Researcher: The target is a substrate-binding domain-containing protein from Ruminococcus.

Target sequence: MKARVLGMTMAGVVMAGMLSACGTESAAGNEEVSGVIGYLCYDMDQDTEAFADELSAEADSLGYGCRIINLAGNDRKLVSECIGMLNENVDVLVVTPDKSVDAQPVAEAAHDNDVSVVLNGFGSSAVDYDRLVSTTGYAGGKAAAESAVELMTGGN

Starting binder: DLEEEAEEFFDRFDRLFQKRLEAVKRALRSGDSEDGKPKADKEIRKLIRLYKLGSRFFEDEDLGEAMSARVRRARERNQEILKELLQ

Modelled complex:
């Protein structure tokens, strides 16, 4: 086991995280942010792009890093990218799944790693989320950032 | 390439699996309890859930067939670890 080299360092997770990073990473440096929000979006469209843009901007204004991954409609990648973010110690996951029930494996894995979950979508009793954001676009992104920070700070 | 996708997924999974396995080992060494039960029991259940989650990825027939001998052996070793922890 000790001699094996894991190939995850080049996985492109760092590259995908760069989508939100130009302003956030320079302002947020890994050691200088209060926490990191991960966002997993099943497929980017006009509404979810606005959501992601405002989530990142609001997180930055509050002193938090934000990492965004577009799954590009590949449902196999939802779990894989979730695992990647948990390896990188994100503090909260925001998820816009294809269907709300698809977020349950993500919520379970996140909670097993002490990471809170914000679901963007329709509420579902089958999903163990910590916060629900049922709007999209800029308003949804702002609400998701505020919810994520509240979860990381205990509402303080 | 399906083989590359399977290799990349497994490497991400195994990194997290090893992290959770270390949490199990620490809980066993410390002997800490939560709610009157060993904390290691909770950590073992988390490790089992993680293993099941990773196994779902390879339930896809094409990805299961694309799995390299290296990944297959490593998944078998992880399964053996879980069996020993449950005994």
């Amino acid at each position: 086991m000790k001699a094996r080299v894991l190939g995850m360092t080049m996985a492109g997770v760092v590259m995908a995280g760069m989508l939100s990073a130009c302003g956030t990473e320079s302002a947020a440096g890994n050691e200088e942010v209060s926490g990191v929000i991960g966002y997993l979006c099943y497929d980017m469209d006009q509404d979810t792009e606005a959501f992601a843009d405002e989530l990142s901007a609001e997180a930055d204004s509050l002193g938090y890093g934000c990492r965004i991954i577009n799954l590009a409609g590949n449902d196999r990648k939802l779990v894989s990218e979730c695992i990647g973010m948990l390896n990188e110690n994100v503090d909260v996951l925001v998820v816009t799944p294809d269907k709300s029930v698809d977020a349950q494996p993500v919520a379970e894995a996140a909670h097993d790693n002490d990471v809170s979950v914000v679901l963007n979508g329709f509420g579902s009793s089958a999903v163990d989320y910590d916060r629900l954001v049922s709007t999209t676009g800029y308003a949804g992104g702002k609400a998701a950032a505020e919810s994520a920070v509240e979860l990381m700070t205990g509402g303080n | 390439d399906l083989e590359e996708e399977a290799e990349e997924f497994f490497d991400r999974f195994d990194r997290l699996f090893q992290k959770r396995l270390e949490a199990v080992k620490r809980a066993l060494r410390s002997g800490d309890s939560e709610d009157g039960k060993p904390k290691a029991d909770k950590e073992i259940r988390k490790l089992i859930r993680l293993y099941k989650l990773g196994s779902r990825f390879f339930e896809d027939e094409d990805l299961g067939e694309a799995m390299s001998a290296r990944v297959r052996r490593a998944r078998e070793r992880n399964q053996e670890i879980l069996k020993e922890l449950l005994q």

Modeller: However believable they seem, all the structures and binding effects here are computed, not measured.

Researcher: What does p.Asp11Val + p.Arg12Ile + p.Lys46Leu do to the starting binder?

Modeller: Predicted binding is much weaker. Arg12, on the binder's first helix, hydrogen-bonds to target Ser80 and forms a salt bridge with target Glu81. Isoleucine can do neither, and rests against target Ile83 in a shifted pose. Binder residue 46 touches target Asp112 either way, and residue 11 has no lasting contact. Losing the arginine's polar links is a likely cost, though the changes are not separated.

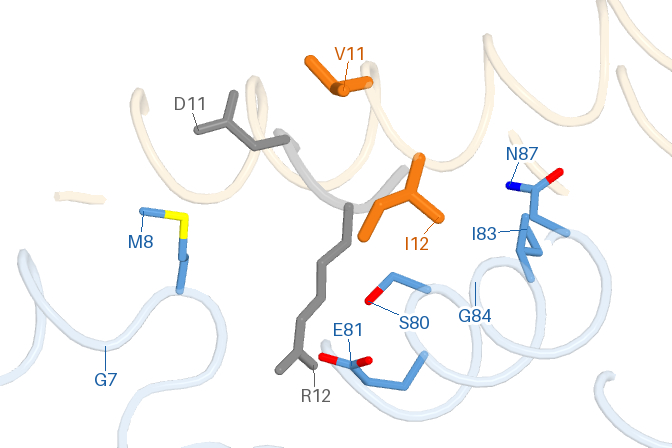
Close-up of p.Arg12Ile + p.Asp11Val, with old side chains gray, new ones orange and target residues, including Ser80, Glu81 and Ile83, blue. Here and below, any dashes link polar atoms that lie close in one sampled model; the description keeps to bonds found in a majority of the models.

Researcher: Back on the starting design, what about p.Leu53Val?

Modeller: The calculation strongly disfavors it. Leu53, on the binder's second helix, lies against the hydrophobic target residues Val79 and Ile83. With valine, the binder cannot be placed reliably. The shorter side chain probably fails to reach across that patch.

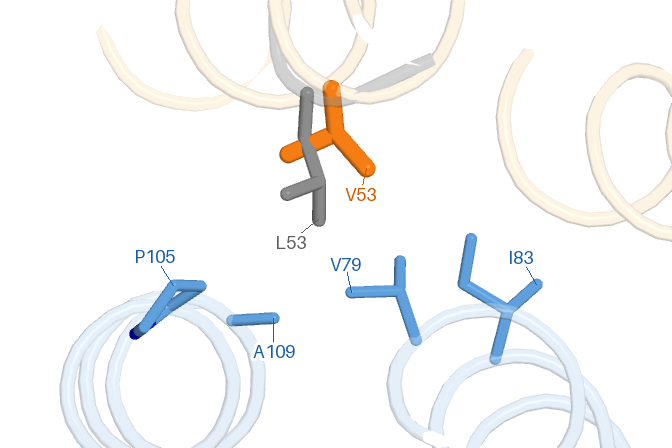
The p.Leu53Val variant laid onto the earlier pose, with target Val79, Ile83, Pro105 and Ala109.

Researcher: And p.Asp14Leu?

Modeller: It is predicted to be neutral, so the starting design stays. Neither side chain at this first-helix position engages the target steadily. As the pose shifts, binder Lys19 bonds to the backbone of target Leu86 and binder Phe57 reaches target Val79, while binder Phe9 leaves target Ile83. These may cancel out.

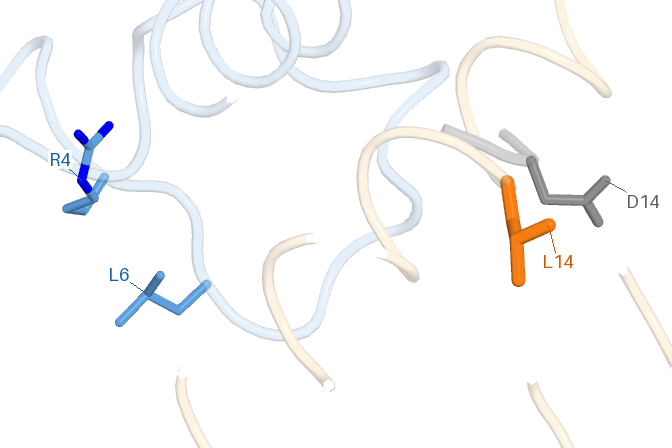
Close-up of p.Asp14Leu with target Arg4 and Leu6.

Researcher: How does p.Phe9Leu fare?

Modeller: Predicted binding is stronger, making this the best design so far. On the first helix, Phe9 lies against target Ser80 and Ile83, whereas leucine only grazes Ser80. The binder resettles, bringing its Phe13, Leu16 and Phe57 against target Ile83, Asn113 and Val79, respectively, although its Asp60 loses a salt bridge to target Arg76. Removing the bulky ring may let neighboring side chains sit better.

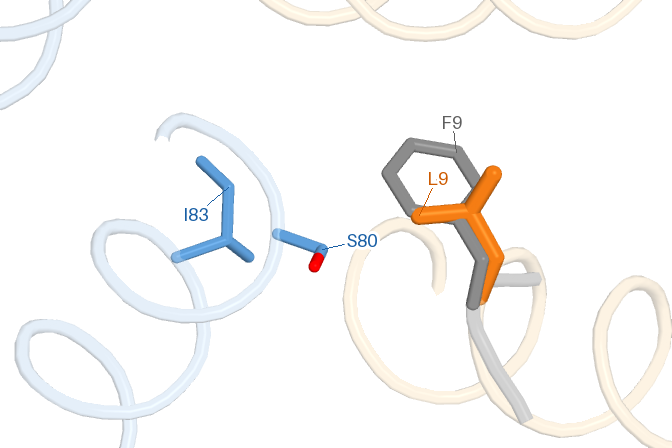
Close-up of p.Phe9Leu with target Ser80 and Ile83.

Researcher: With Leu9 kept, the next step is p.Asp11Arg + p.Gln18Gly + p.Leu50Phe. What happens?

Modeller: That is predicted to be highly deleterious. Second-helix Leu50 lightly touches target Ile83, while phenylalanine instead meets target Asp112, adding a backbone hydrogen bond. Binder Arg49 and Leu53 lose their packing with target Glu108 and Val79, respectively. Binder positions 11 and 18 make no steady contact before or after. The ring may displace the second helix, and glycine may destabilize the first.

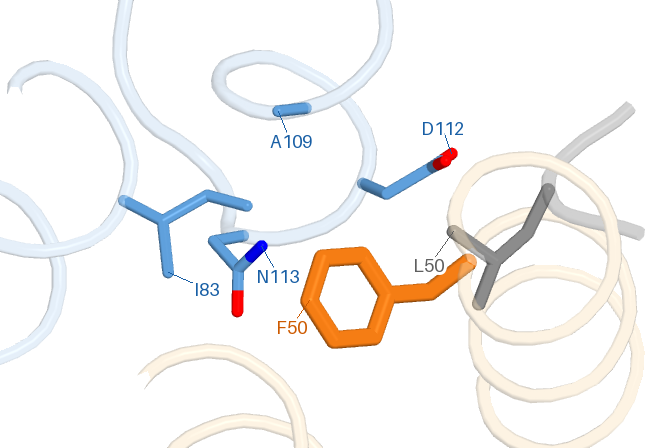
Close-up of p.Leu50Phe with target Ile83, Ala109, Asp112 and Asn113.

Researcher: What about p.Leu16Phe + p.Lys46His + p.Arg49Gln?

Modeller: The set is heavily disfavored, and no dependable complex emerges. Beforehand, binder Leu16 nestles among target Ile83, Leu86 and Asn113, binder Lys46 touches target Asp112, and binder Arg49 forms a salt bridge with that aspartate. Crowding at position 16 or less positive charge beside an acidic patch could each be responsible.

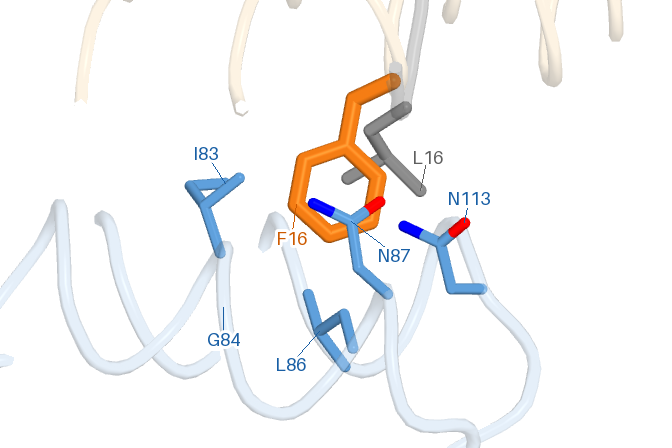
The p.Leu16Phe change laid onto the earlier pose, with target Ile83, Leu86, Asn87 and Asn113.

Researcher: And p.Leu2Met + p.Asp11Arg + p.Arg15Ile + p.Phe57Val?

Modeller: The calculation favors this step, and all four changes carry forward. On the first helix, Met2 newly brushes target Arg76, Arg11 has no regular partner, and Ile15 leans on target Asn87 as the arginine did. In the binder's loop, Val57 keeps the contact with target Val79 using less bulk. The pose adjusts, with binder Arg12 gaining a hydrogen bond to target Ser80 and binder Leu63 meeting target Arg76. The overall fit may be better, but no single change can take the credit.

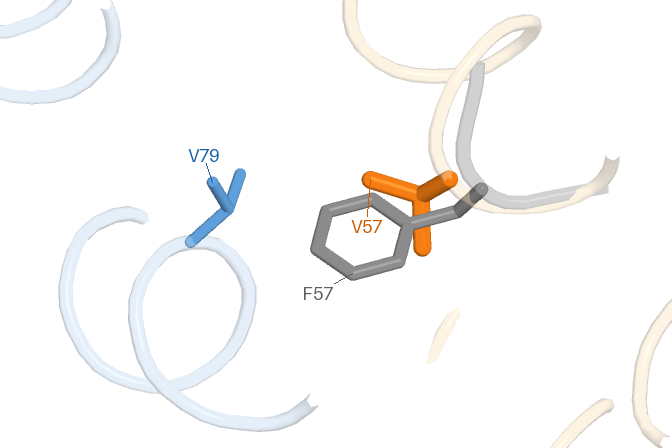
Close-up of p.Phe57Val with target Val79, the old binder laid onto the new pose.

Researcher: What does p.Leu50Phe do alone on that design?

Modeller: It makes predicted binding far weaker. The ring presses more fully against target Ile83 than leucine does, and binder Lys46 gains a salt bridge to target Asp114, while binder Arg49 trades packing with target Glu108 for Asp112. These contacts do not explain so large a loss. Perhaps the ring is too bulky here; added contact need not mean a better design.

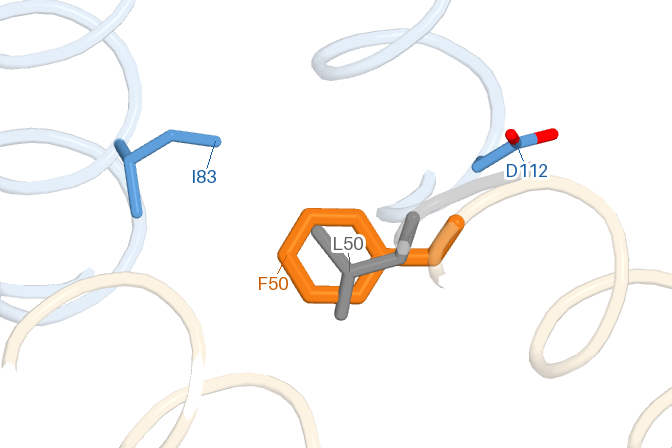
Close-up of p.Leu50Phe with target Ile83 and Asp112.

Researcher: How about p.Lys19His + p.Arg20Gln + p.Lys46Asn?

Modeller: The predicted effect is severely deleterious. In the best design so far, binder Lys19 hydrogen-bonds to target Asn89, binder Arg20 skims target Asp112 and Asn113, and binder Lys46 rests on Asp112. The variant has no trustworthy placement. Each change shortens a side chain and removes most or all of its positive charge, which plausibly costs both reach and attraction.

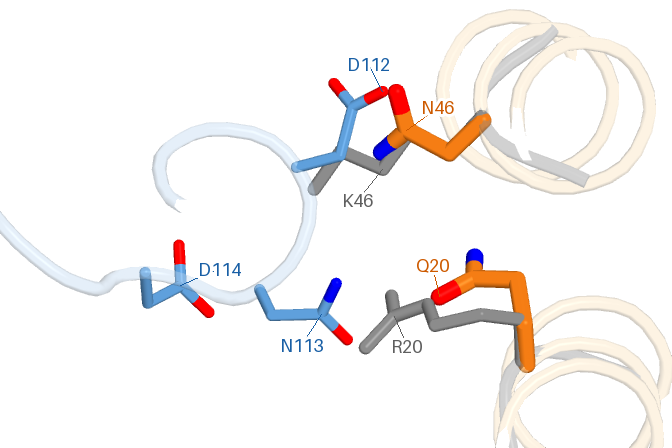
The p.Lys46Asn + p.Arg20Gln changes laid onto the earlier pose, with target Asp112, Asn113 and Asp114.

Researcher: What comes of p.Glu4Met + p.Phe10Leu + p.Phe13Glu?

Modeller: Together they are predicted to be beneficial, and all join the best design so far. Of these first-helix positions, only 13 contacts the target steadily: phenylalanine covers target Val79 and Ile83, whereas glutamate hardly reaches Ile83. In the shifted pose, binder Met2 settles against target Arg76, binder Glu5 hydrogen-bonds to target Asn74, and binder Arg12 lies closer along target Ser80. Binder Leu16 and Leu63 leave target Asn113 and Arg76, respectively. Better seating of the first helix may outweigh the lost packing, though which change drives it is unclear.

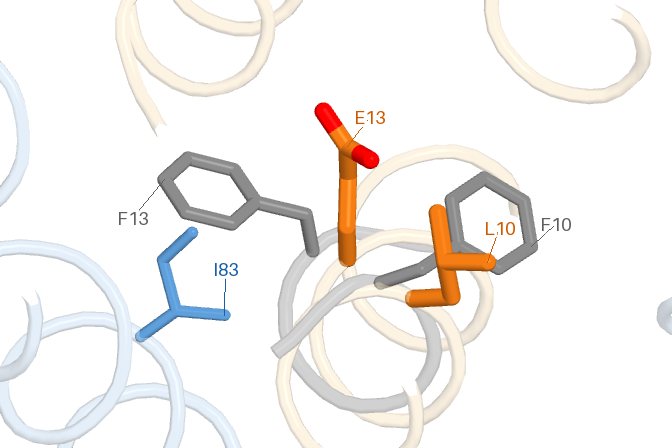
Close-up of p.Phe13Glu + p.Phe10Leu with target Ile83, the old binder laid onto the new pose.

Researcher: From there, what about p.Arg56Ile?

Modeller: Predicted binding is weaker. Second-helix Arg56 just reaches target Pro105, while isoleucine has no stable contact. The binder moves, and its loop residues Phe58 and Glu61 come away from target Arg76. The arginine may matter indirectly, by helping position that loop.

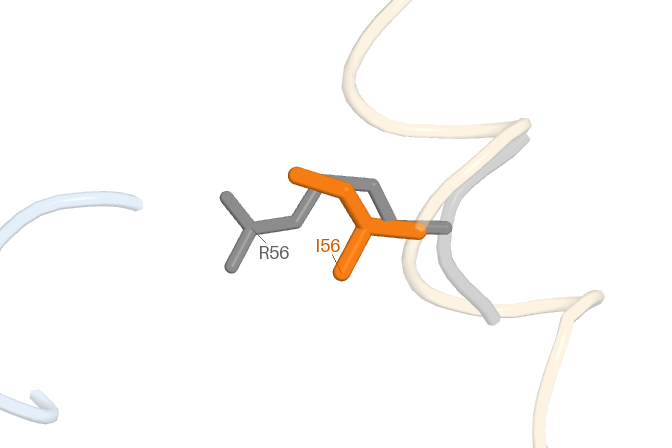
Close-up of p.Arg56Ile, the old binder laid onto the new pose, with no target residue near enough to draw.

Researcher: And p.Ala23Arg + p.Pro38Ala + p.Met67Leu?

Modeller: This step is strongly disfavored by the calculation, which finds no convincing bound arrangement. The original residues, in the binder's first helix, a loop and the third helix, have no persistent target contacts, so lost contacts offer no explanation. A disturbance of the binder's own fold is one possibility.

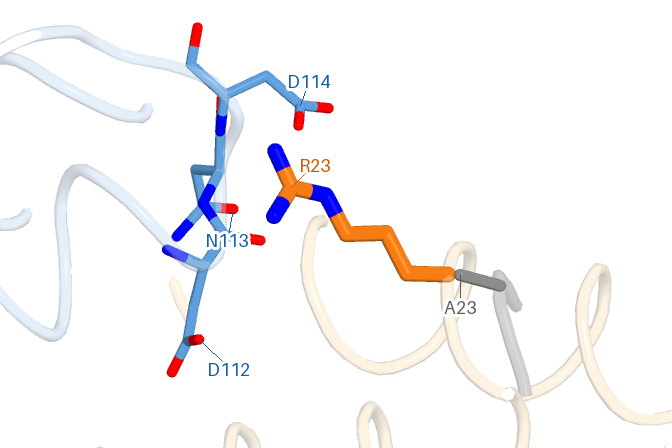
The p.Ala23Arg change laid onto the earlier pose, with target Asp112, Asn113 and Asp114.

Researcher: How does p.Glu13His + p.Ala23Arg + p.Leu50Phe compare with the best design so far?

Modeller: Its predicted binding is much weaker. Binder Glu13 and Leu50 both sit at the edge of target Ile83 beforehand, and the variant's placement is too uncertain to assign new contacts. Phe50 is a reasonable suspect given its earlier effect alone, but the other changes may contribute.

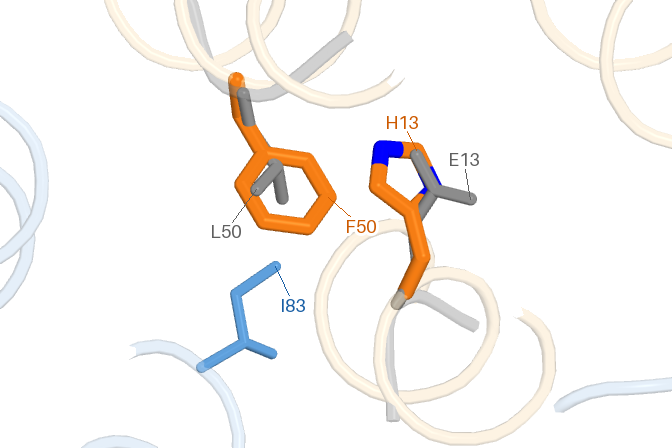
The p.Leu50Phe + p.Glu13His changes laid onto the earlier pose, with target Ile83.

Researcher: What about p.Leu9Ile + p.Lys25Arg + p.Lys46Arg + p.Arg56Pro?

Modeller: These are predicted to be very deleterious, and the binder adopts a different pose. Its residue 9 loses target Ser80, residue 46 moves from target Asp112 to His111 and a salt bridge with Asp130, and residue 56 moves from target Pro105 to Arg131. Binder residue 25 stays unengaged. Three changes look conservative, but proline can break a helix and may be what upsets the fit.

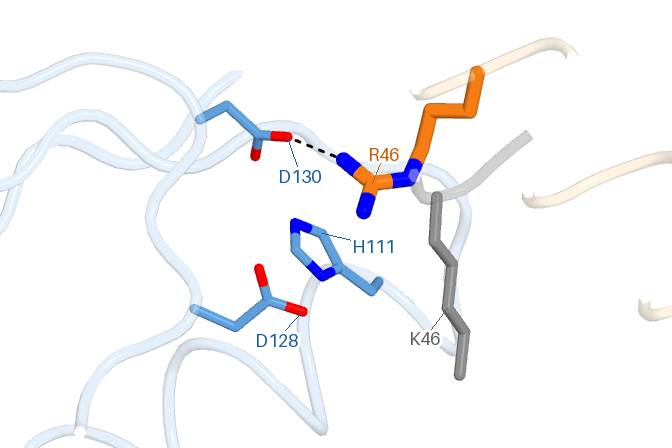
Close-up of p.Lys46Arg with target His111, Asp128 and Asp130, the old binder laid onto the new pose.

Researcher: And p.Ala23Arg by itself?

Modeller: The calculation disfavors it, though less than the combinations containing it. Neither alanine nor arginine holds a target contact, yet the pose shifts. Binder Lys46 bonds to the backbone of target Asp112, and binder Leu53 and Arg56 lean on target Pro105, while binder Phe58 and Glu61 leave target Arg76. The same loss accompanies p.Arg56Ile, suggesting that these loop contacts matter.

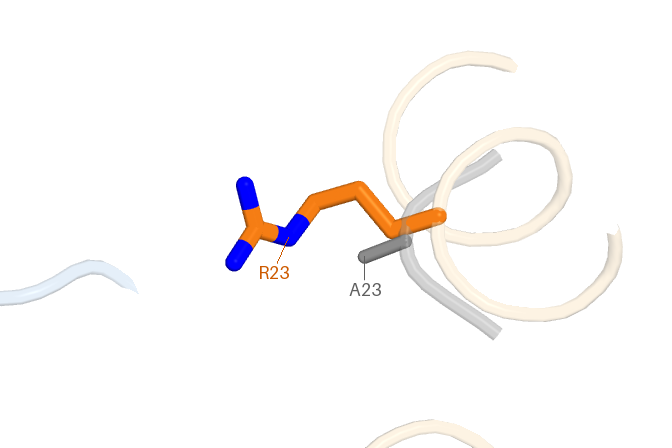
Close-up of p.Ala23Arg, with no target residue near enough to draw.

Researcher: Which design is best overall?

Modeller: The one carrying p.Leu2Met + p.Glu4Met + p.Phe9Leu + p.Phe10Leu + p.Asp11Arg + p.Phe13Glu + p.Arg15Ile + p.Phe57Val. Its predicted binding is far stronger than the starting design's, and its interface is modelled with confidence.

Final binder: DMEMEAEELLRREDILFQKRLEAVKRALRSGDSEDGKPKADKEIRKLIRLYKLGSRVFEDEDLGEAMSARVRRARERNQEILKELLQ

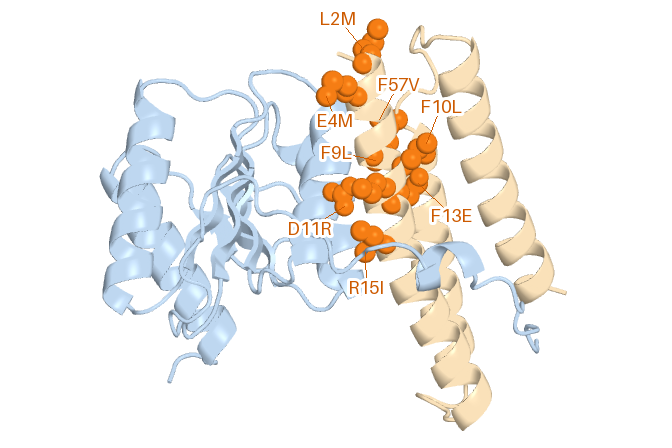
The whole final complex, with the target pale blue, the binder pale orange and side chains that differ from the start as orange spheres.

Researcher: So what does this target want from a binder?

Modeller: The predictions favor a center of moderately sized aliphatic side chains: binder Leu9 against target Ser80, Leu16 against target Ile83 and Leu86, and Leu53 and Val57 against target Val79, with Ile15 beside target Asn87.

Around it they favor complementary charges and hydrogen bonds. Binder Glu5 pairs with target Arg76, which binder Met2, Phe58 and Glu61 also flank. Binder Arg12 links to target Ser80 and Glu81, Arg20 to target Asn113, and Lys46 and Arg49 meet target Asp112. The case for these basic residues rests on combined changes.

Single changes argue against phenylalanine at binder positions 9 and 50, shortening Leu53 to valine, and introducing Ile56 or Arg23, both of which draw the loop off target Arg76. Overall, the predictions favor side chains sized to let both helices and the loop sit on the target together.